The binder covers a mixed surface of strands, helices and loops on its target, a GIY-YIG domain-containing protein from the TACK group of archaea. The strands present several tyrosines, while the helices offer nonpolar side chains among many lysines and arginines.

Target sequence: MPYYVYIIQCEGNSFYTGYTRNLNSRMRLHLNGKGARYTKMHRPEKVVYTEELGSIAEAMKREKQIKRLTHCQKLRLAKSQTRLKQHSRKAKIYRDPAQM

The starting design is a 94-residue minibinder that meets this surface mainly through helices 1 and 4.

Starting binder sequence: SEAEEYEEEVLDEFIDALADLADAFRDGGMTEDEVVNELISFFLSAGARSERDIREFLSNAYNFLYYIERGDDKAADYGEYLVRNVQELVRKNQ

Here is the predicted structure of the unmutated complex.
């Protein structure tokens, strides 16, 4: 069963990084004000990055790495994934479930 | 199956709770004992009754937070042990 690390863009152009087993369920919790303390205080707007990992340990280590990035570095990370998804759509690759 | 769906739901809830509690501990919003109390409450609510299982879970929880506080990658090992404790509990109780 895969694990996911994700970045949410919040109000004020800020970012929140977390991990979960179920992206859709976790995103609903964030949007309904039942997520992390940070996203209760800073309204979540959209998921801008997702990454699938094979274990909780890998997800925790990756979350730590991403949390240490600067805002600019997180923005570049998110933009690189957007370009890859757009390129994949043009090659008729199905959309990432996190965009649903 | 219903058993597999229940296990997935419990694990989903536990992992999200673990992430939130680790953040709260790291940010100073909860003490070590407050976080461990929430974790053990989850474990008991999931049906834990074995003294050995409870002692192991508590040991893993305290070690998890020890390494979280220090920014040490060993925290990930104890995160896995906690997830395994819950998974094995759920499977045993079914």
């Amino acid at each position: 069963m895969p694990y996911y690390v994700y970045i949410i863009q919040c109000e004020g152009n800020s970012f929140y990084t977390g991990y979960t087993r179920n992206l859709n369920s976790r995103m609903r919790l964030h949007l309904n004000g039942k997520g992390a303390r940070y996203t209760k205080m800073h309204r979540p707007e959209k998921v801008v990055y997702t990454e699938e990992l094979g274990s909780i340990a890998e997800a925790m280590k990756r979350e730590k790495q991403i949390k240490r990035l600067t805002h600019c570095q997180k923005l570049r990370l998110a933009k690189s994934q957007t370009r890859l998804k757009q390129h994949s759509r043009k090659a008729k690759i199905y959309r990432d479930p996190a965009q649903m | 199956s219903e058993a597999e769906e229940y296990e997935e739901e419990v694990l989903d809830e536990f992992i999200d709770a673990l992430a939130d509690l680790a953040d709260a501990f790291r940010d100073g919003g909860m003490t070590e004992d407050e976080v461990v109390n929430e974790l053990i409450s989850f474990f008991l609510s999931a049906g834990a009754r074995s003294e050995r299982d409870i002692r192991e879970f508590l040991s893993n929880a305290y070690n998890f937070l020890y390494y979280i506080e220090r920014g040490d990658d060993k925290a990930a090992d104890y995160g896995e042990y906690l997830v395994r404790n819950v998974q094995e509990l759920v499977r045993k109780n079914q």

All structures and binding effects described here are computational estimates, and only experiments could confirm them. Each step makes one edit to the binder and compares the result with the baseline, the best design up to that point.

## Step 1: D23Q

D23Q, in helix 1, is predicted to be damaging. The aspartate hydrogen-bonds to target Y16 and forms a salt bridge with target K67, although it lies near the like charge of target E63. Glutamine removes that repulsion but keeps only a hydrogen bond to K67. The salt bridge and the bond to tyrosine appear to be worth more than the relief, and D23 stays.

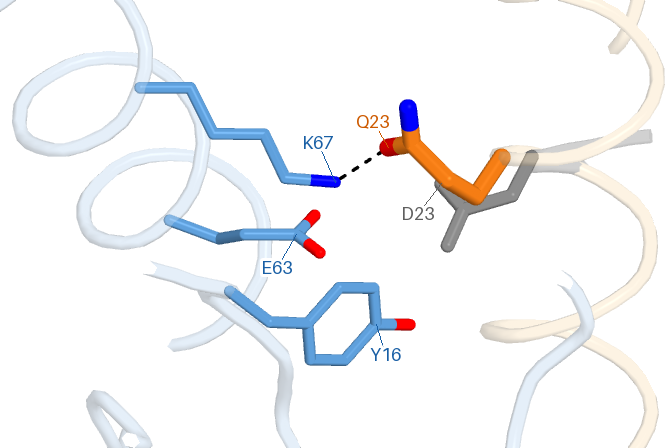
D23Q, with the old side chain in gray, the new one in orange, and target Y16, E63 and K67 in blue. The close-ups each come from a single predicted structure, whose polar contacts are dashed; the text follows the consensus of the predictions, so the two can differ.

## Step 2: D16K

The charge reversal D16K, also in helix 1, is predicted to be severely damaging. Binder D16 hydrogen-bonds to target T20 and rests against target R26. With lysine, the binder cannot be placed reliably on the target. A plausible reason is that lysine cannot accept the hydrogen bond and brings positive charge close to an arginine.

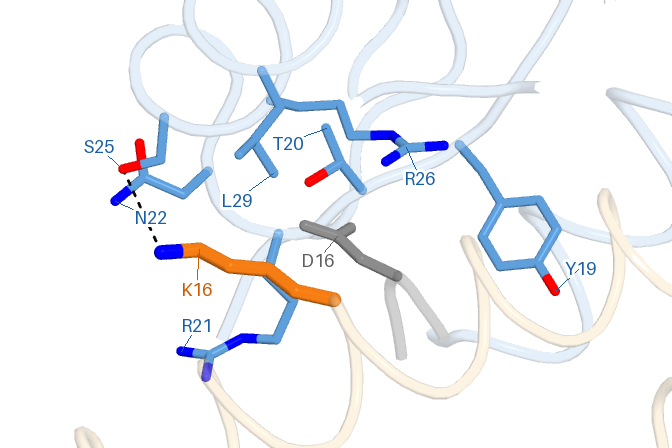
D16K among target T20, R21 and R26.

## Step 3: A19N

A19N is predicted to be advantageous. Alanine at this helix 1 position simply lies against target Y19. Asparagine keeps that contact and adds hydrogen bonds to target Y16 and to the backbone of Y19. Its short amide seems well suited to the polar groups along the target's strands. This variant becomes the baseline.

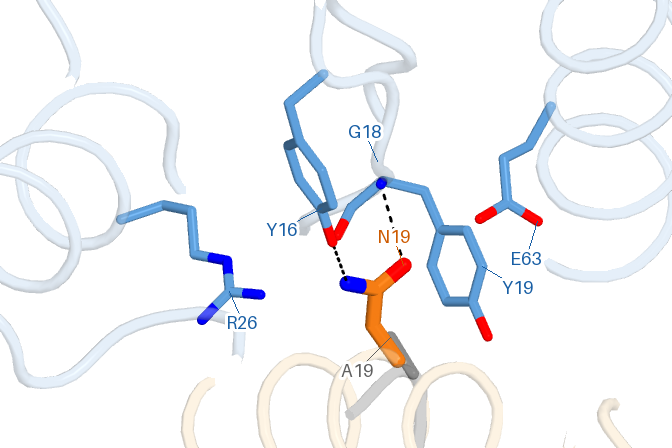
A19N beside target Y16, G18 and Y19.

## Step 4: E8Y

Near the beginning of helix 1, E8Y is predicted to be strongly damaging. The glutamate touches target M1, whereas the tyrosine variant has no dependable binding arrangement. So modest a contact does not explain so large an effect, although losing a negative charge near target R21 may contribute.

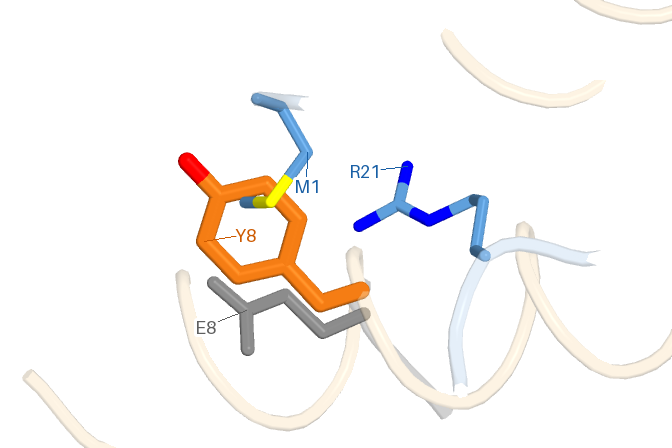
E8Y, overlaid on the baseline's pose, with target M1 and R21.

## Step 5: N19M

The prediction for N19M is that it is severely damaging. Binder N19 hydrogen-bonds to target Y16 and the backbone of target Y19, and no credible complex emerges once it is replaced. Methionine probably fails because it puts a longer, nonpolar chain against groups that need hydrogen-bond partners. The baseline keeps asparagine.

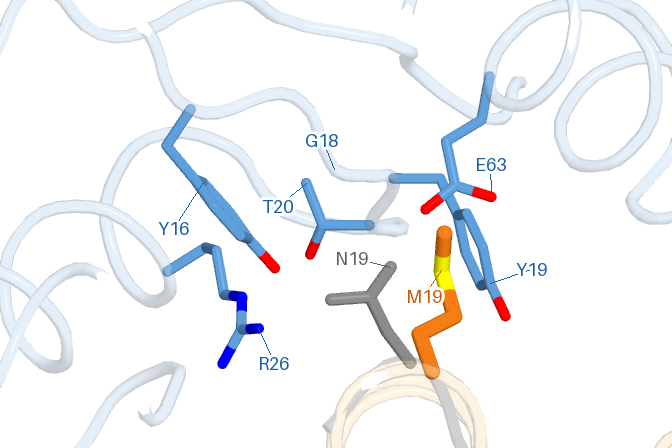
N19M, superimposed on the baseline's pose, near target Y16, Y19 and R26.

## Step 6: D20Q

Removing a helix 1 charge with D20Q is predicted to be highly damaging. The aspartate forms a salt bridge with target R26 and sits against target A36. With glutamine, the binder's position becomes uncertain. A longer, neutral amide apparently cannot replace a carboxylate next to this arginine.

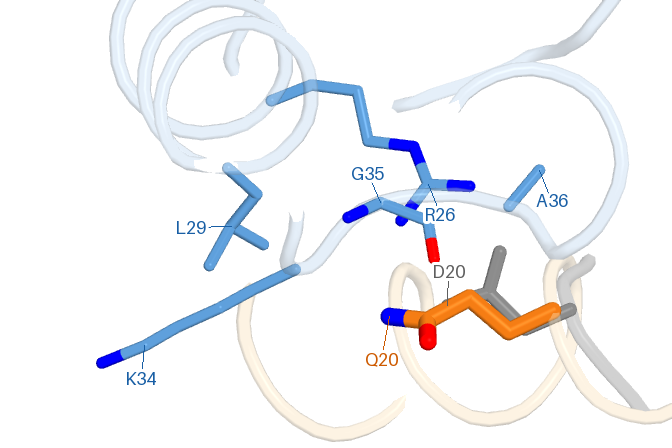
D20Q with target R26, L29 and A36.

## Step 7: I15D

I15D is predicted to be severely damaging. From the middle of helix 1, the isoleucine nestles among target Y3, Y19, T20, R21 and I56. The aspartate variant yields no trustworthy complex. Even with an arginine nearby, the likely cost of giving up nonpolar packing and partly burying a charge is high.

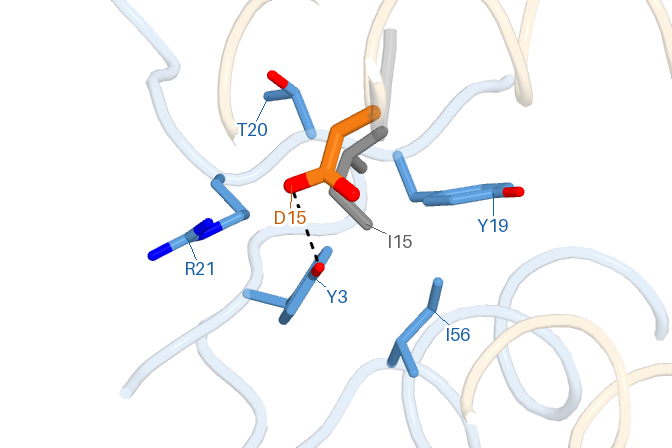
I15D surrounded by target Y3, Y19, R21 and I56.

## Step 8: A75G

In helix 4, A75G is predicted to be tolerated, with essentially no change. Alanine only grazes target M60, and glycine does the same. The methyl group thus seems to contribute little to the interface. With nothing gained, the edit is not carried forward.

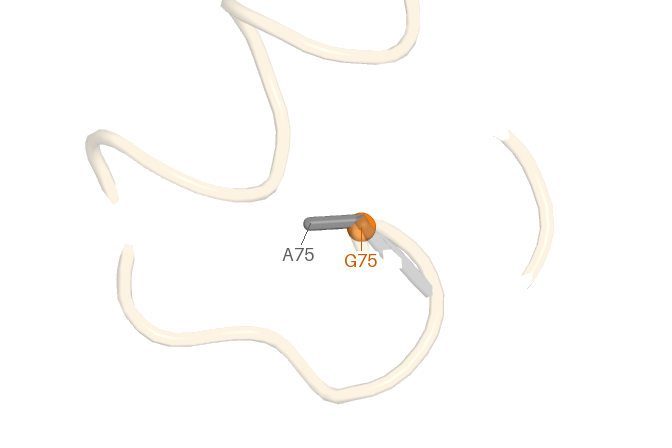
The site of A75G on the binder, with no target residue near enough to be drawn.

## Step 9: L18M

The conservative exchange L18M is predicted to be damaging. Leucine reaches from helix 1 to target M60, while methionine leans on target Y19 instead. Contacts also disappear elsewhere: binder E8 with target M1, binder I15 with target Y3, and binder V83 with target I56. The different shape may shift how the binder sits, and leucine is retained.

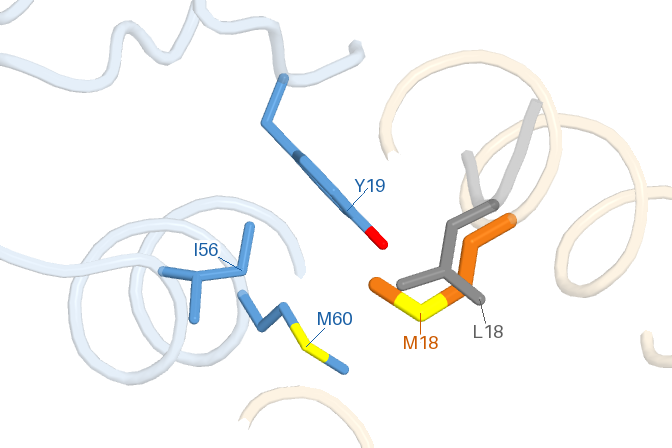
L18M near target Y19, I56 and M60.

## Step 10: I15W

Introducing a large aromatic ring with I15W is predicted to be strongly damaging. Isoleucine fits against target Y3, Y19 and their neighbours, but the tryptophan variant cannot be positioned with any certainty. Taken with I15D, this suggests that the site needs a nonpolar side chain and also limits its size.

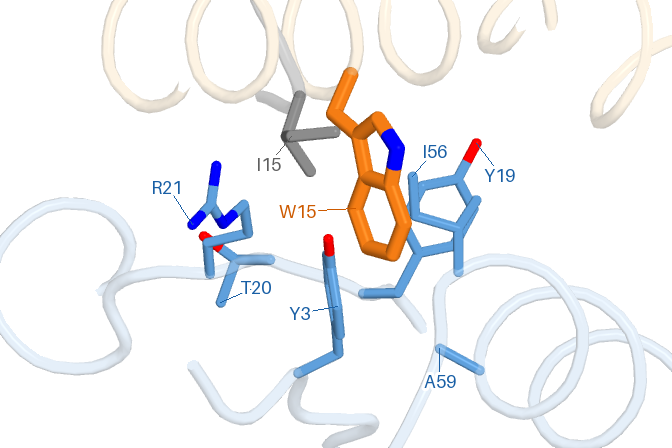
I15W among target Y3, Y19, R21 and I56.

## Step 11: A75H

A75H is predicted to be advantageous. Where alanine scarcely reaches target M60, histidine lies against both M60 and target K64. The larger side chain appears to span a gap between binder helix 4 and the target helix that alanine and glycine leave open. The baseline now carries A19N/A75H.

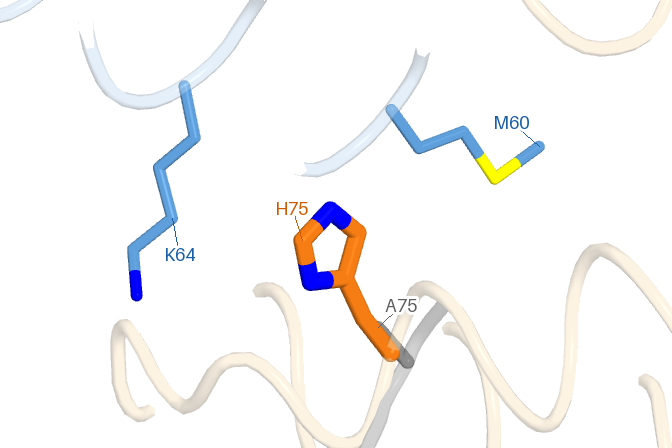
A75H beside target M60 and K64.

## Step 12: R26H

The binder edit R26H, in helix 1, is predicted to be tolerated, leaving the design about level with the baseline. The arginine forms a salt bridge with target E63 but also sits near the positive charge of target K67. Histidine makes no lasting contact with the target. Losing an attraction and a repulsion together may roughly cancel, and the binder keeps its arginine.

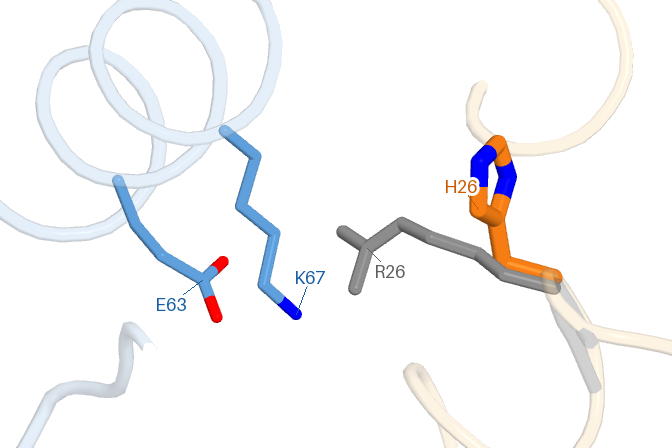
The binder's R26H edit with target E63 and K67.

## Step 13: G71E

In the loop before helix 4, G71E is predicted to be tolerated but neutral. The backbone hydrogen bond to target K64 survives, and glutamate adds a salt bridge to target R68. The extra contact brings no clear benefit, perhaps because water competes well with ion pairs at the edge of an interface. Glycine stays.

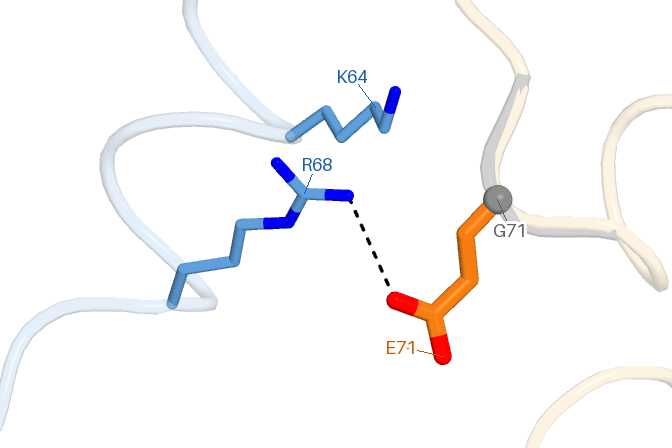
G71E next to target K64 and R68.

## Step 14: V83W

V83W, in helix 4, is predicted to be damaging. Valine rests on target I56. Tryptophan keeps that contact and reaches target Y3 as well, while binder I15 gains a contact with I56. These additions do not explain the loss, though fitting the bulky ring may introduce strain. The edit is dropped.

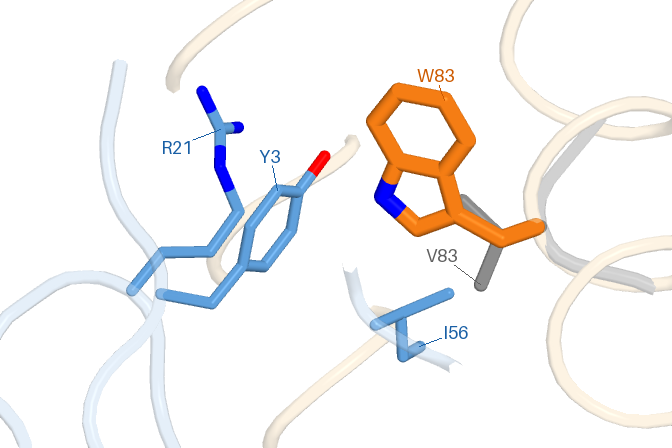
V83W with target Y3, R21 and I56.

## Step 15: I15V

Trimming one carbon with I15V is predicted to be advantageous. In the current baseline, isoleucine contacts target Y3, Y19 and R21. Valine keeps these and also touches target T20, although binder E8 loses a backbone hydrogen bond to R21. A smaller branched side chain may let helix 1 settle more comfortably, which would fit the results for both tryptophan and aspartate. The baseline becomes I15V/A19N/A75H.

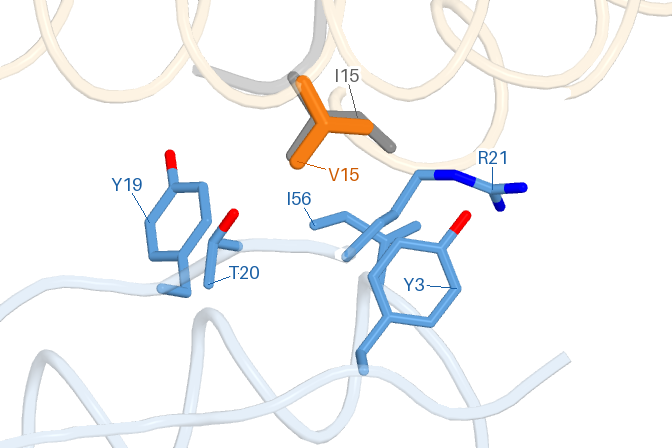
I15V among target Y3, Y19, T20 and R21.

## Step 16: N19Q

Lengthening the amide with N19Q is predicted to be damaging. In this baseline, asparagine lies against target Y19 and hydrogen-bonds to its backbone and to target R26. Glutamine keeps these interactions, adds hydrogen bonds to target Y6 and Y16, and touches target G18. However, the salt bridge from binder R26 to target E63 is lost.

That loss is a doubtful explanation on its own, since R26H is tolerated. The longer chain may cost more to hold in place or may crowd the site. Asparagine remains.

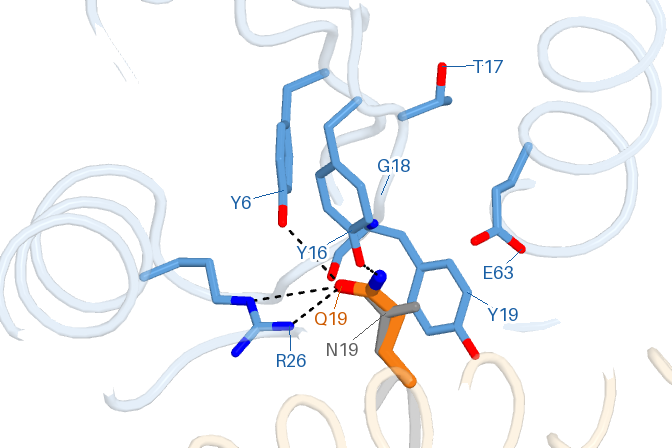
N19Q with target Y6, Y16, G18, Y19 and R26.

## Step 17: H75D

H75D is predicted to be tolerated, with no appreciable change. Aspartate trades histidine's packing against target M60 and K64 for a salt bridge to K64. Elsewhere, binder N19 gains a hydrogen bond to target E63, and binder A76 gains contact with M60. Links are lost between binder R26 and target E63, binder G71 and target K64, and binder D73 and target K61. The exchanges seem to balance, and the baseline keeps histidine.

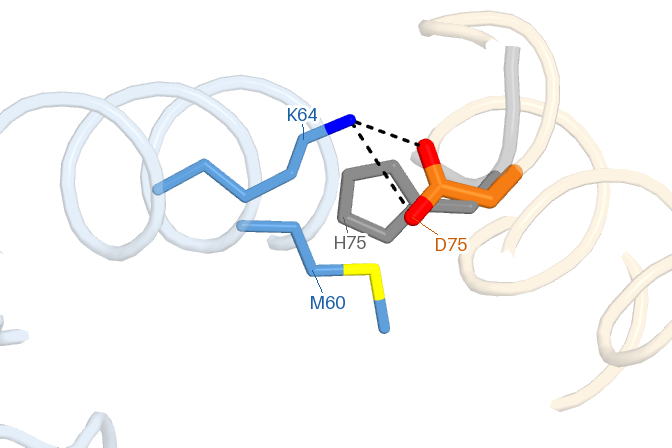
H75D beside target M60 and K64.

## Step 18: D16V

The nonpolar replacement D16V is predicted to be damaging. Valine still rests against target R26 but cannot make the aspartate's hydrogen bond to target T20. A new hydrogen bond from binder N19 to target E63 does not make up the difference. Together with D16K, this suggests a preference for a negatively charged hydrogen-bond acceptor, and D16 stays.

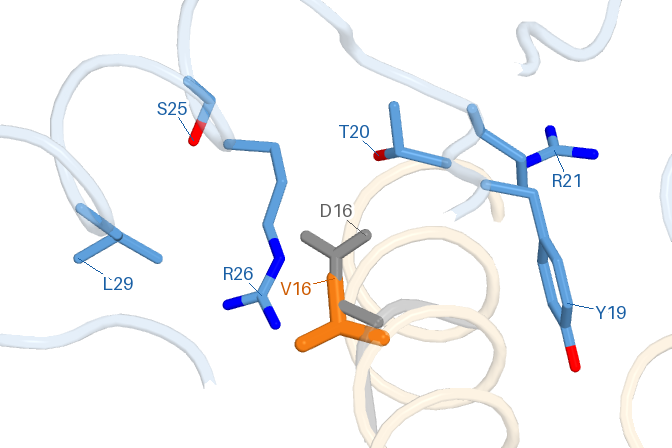
D16V near target T20, R21 and R26.

## The best design

The best design of the series carries I15V/A19N/A75H. It is predicted to be far better than the starting design, and its interface is modelled with confidence.

Final binder sequence: SEAEEYEEEVLDEFVDALNDLADAFRDGGMTEDEVVNELISFFLSAGARSERDIREFLSNAYNFLYYIERGDDKHADYGEYLVRNVQELVRKNQ

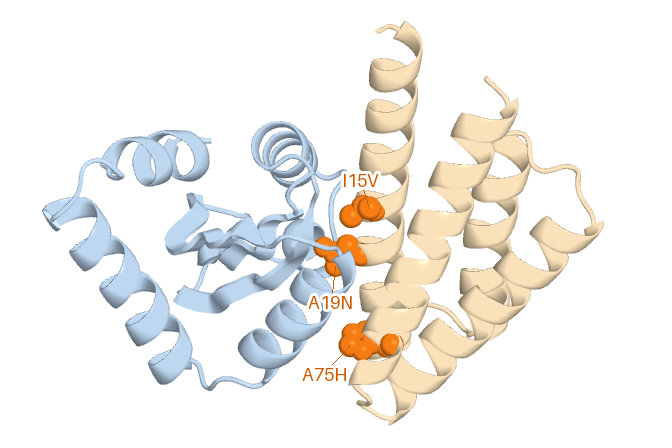
The whole final complex, with the target in pale blue, the binder in pale orange and the side chains of I15V/A19N/A75H as orange spheres.

## What this target wants from a binder

The predictions favor a closely fitted helix 1 as the core of the interface. Binder position 15 does best with a small, branched, nonpolar side chain against target Y3 and Y19. At binder position 19, the preference is for asparagine, whose short amide bonds to the backbone of a target strand. At position 18, leucine against target M60 is favored over methionine.

Around this core, the predictions favor acidic side chains. Binder D16 bonds to target T20, binder D20 pairs with target R26, and binder D23 engages target Y16 and K67. Binder E8 and D12 both pair with target R21 in the final model, although D12 is untested.

Helix 4 allows more choice. Binder position 75 appears to benefit from a side chain that reaches target K64, whether by histidine's packing or aspartate's salt bridge, while valine suits position 83 against target I56.

The binder edits to avoid, according to the predictions, are charge or bulk at position 15, longer side chains at 19, tryptophan at 83, and loss of the acids at 8, 16, 20 and 23. On this surface, side chains of suitable size and chemistry appear to matter more than additional contacts.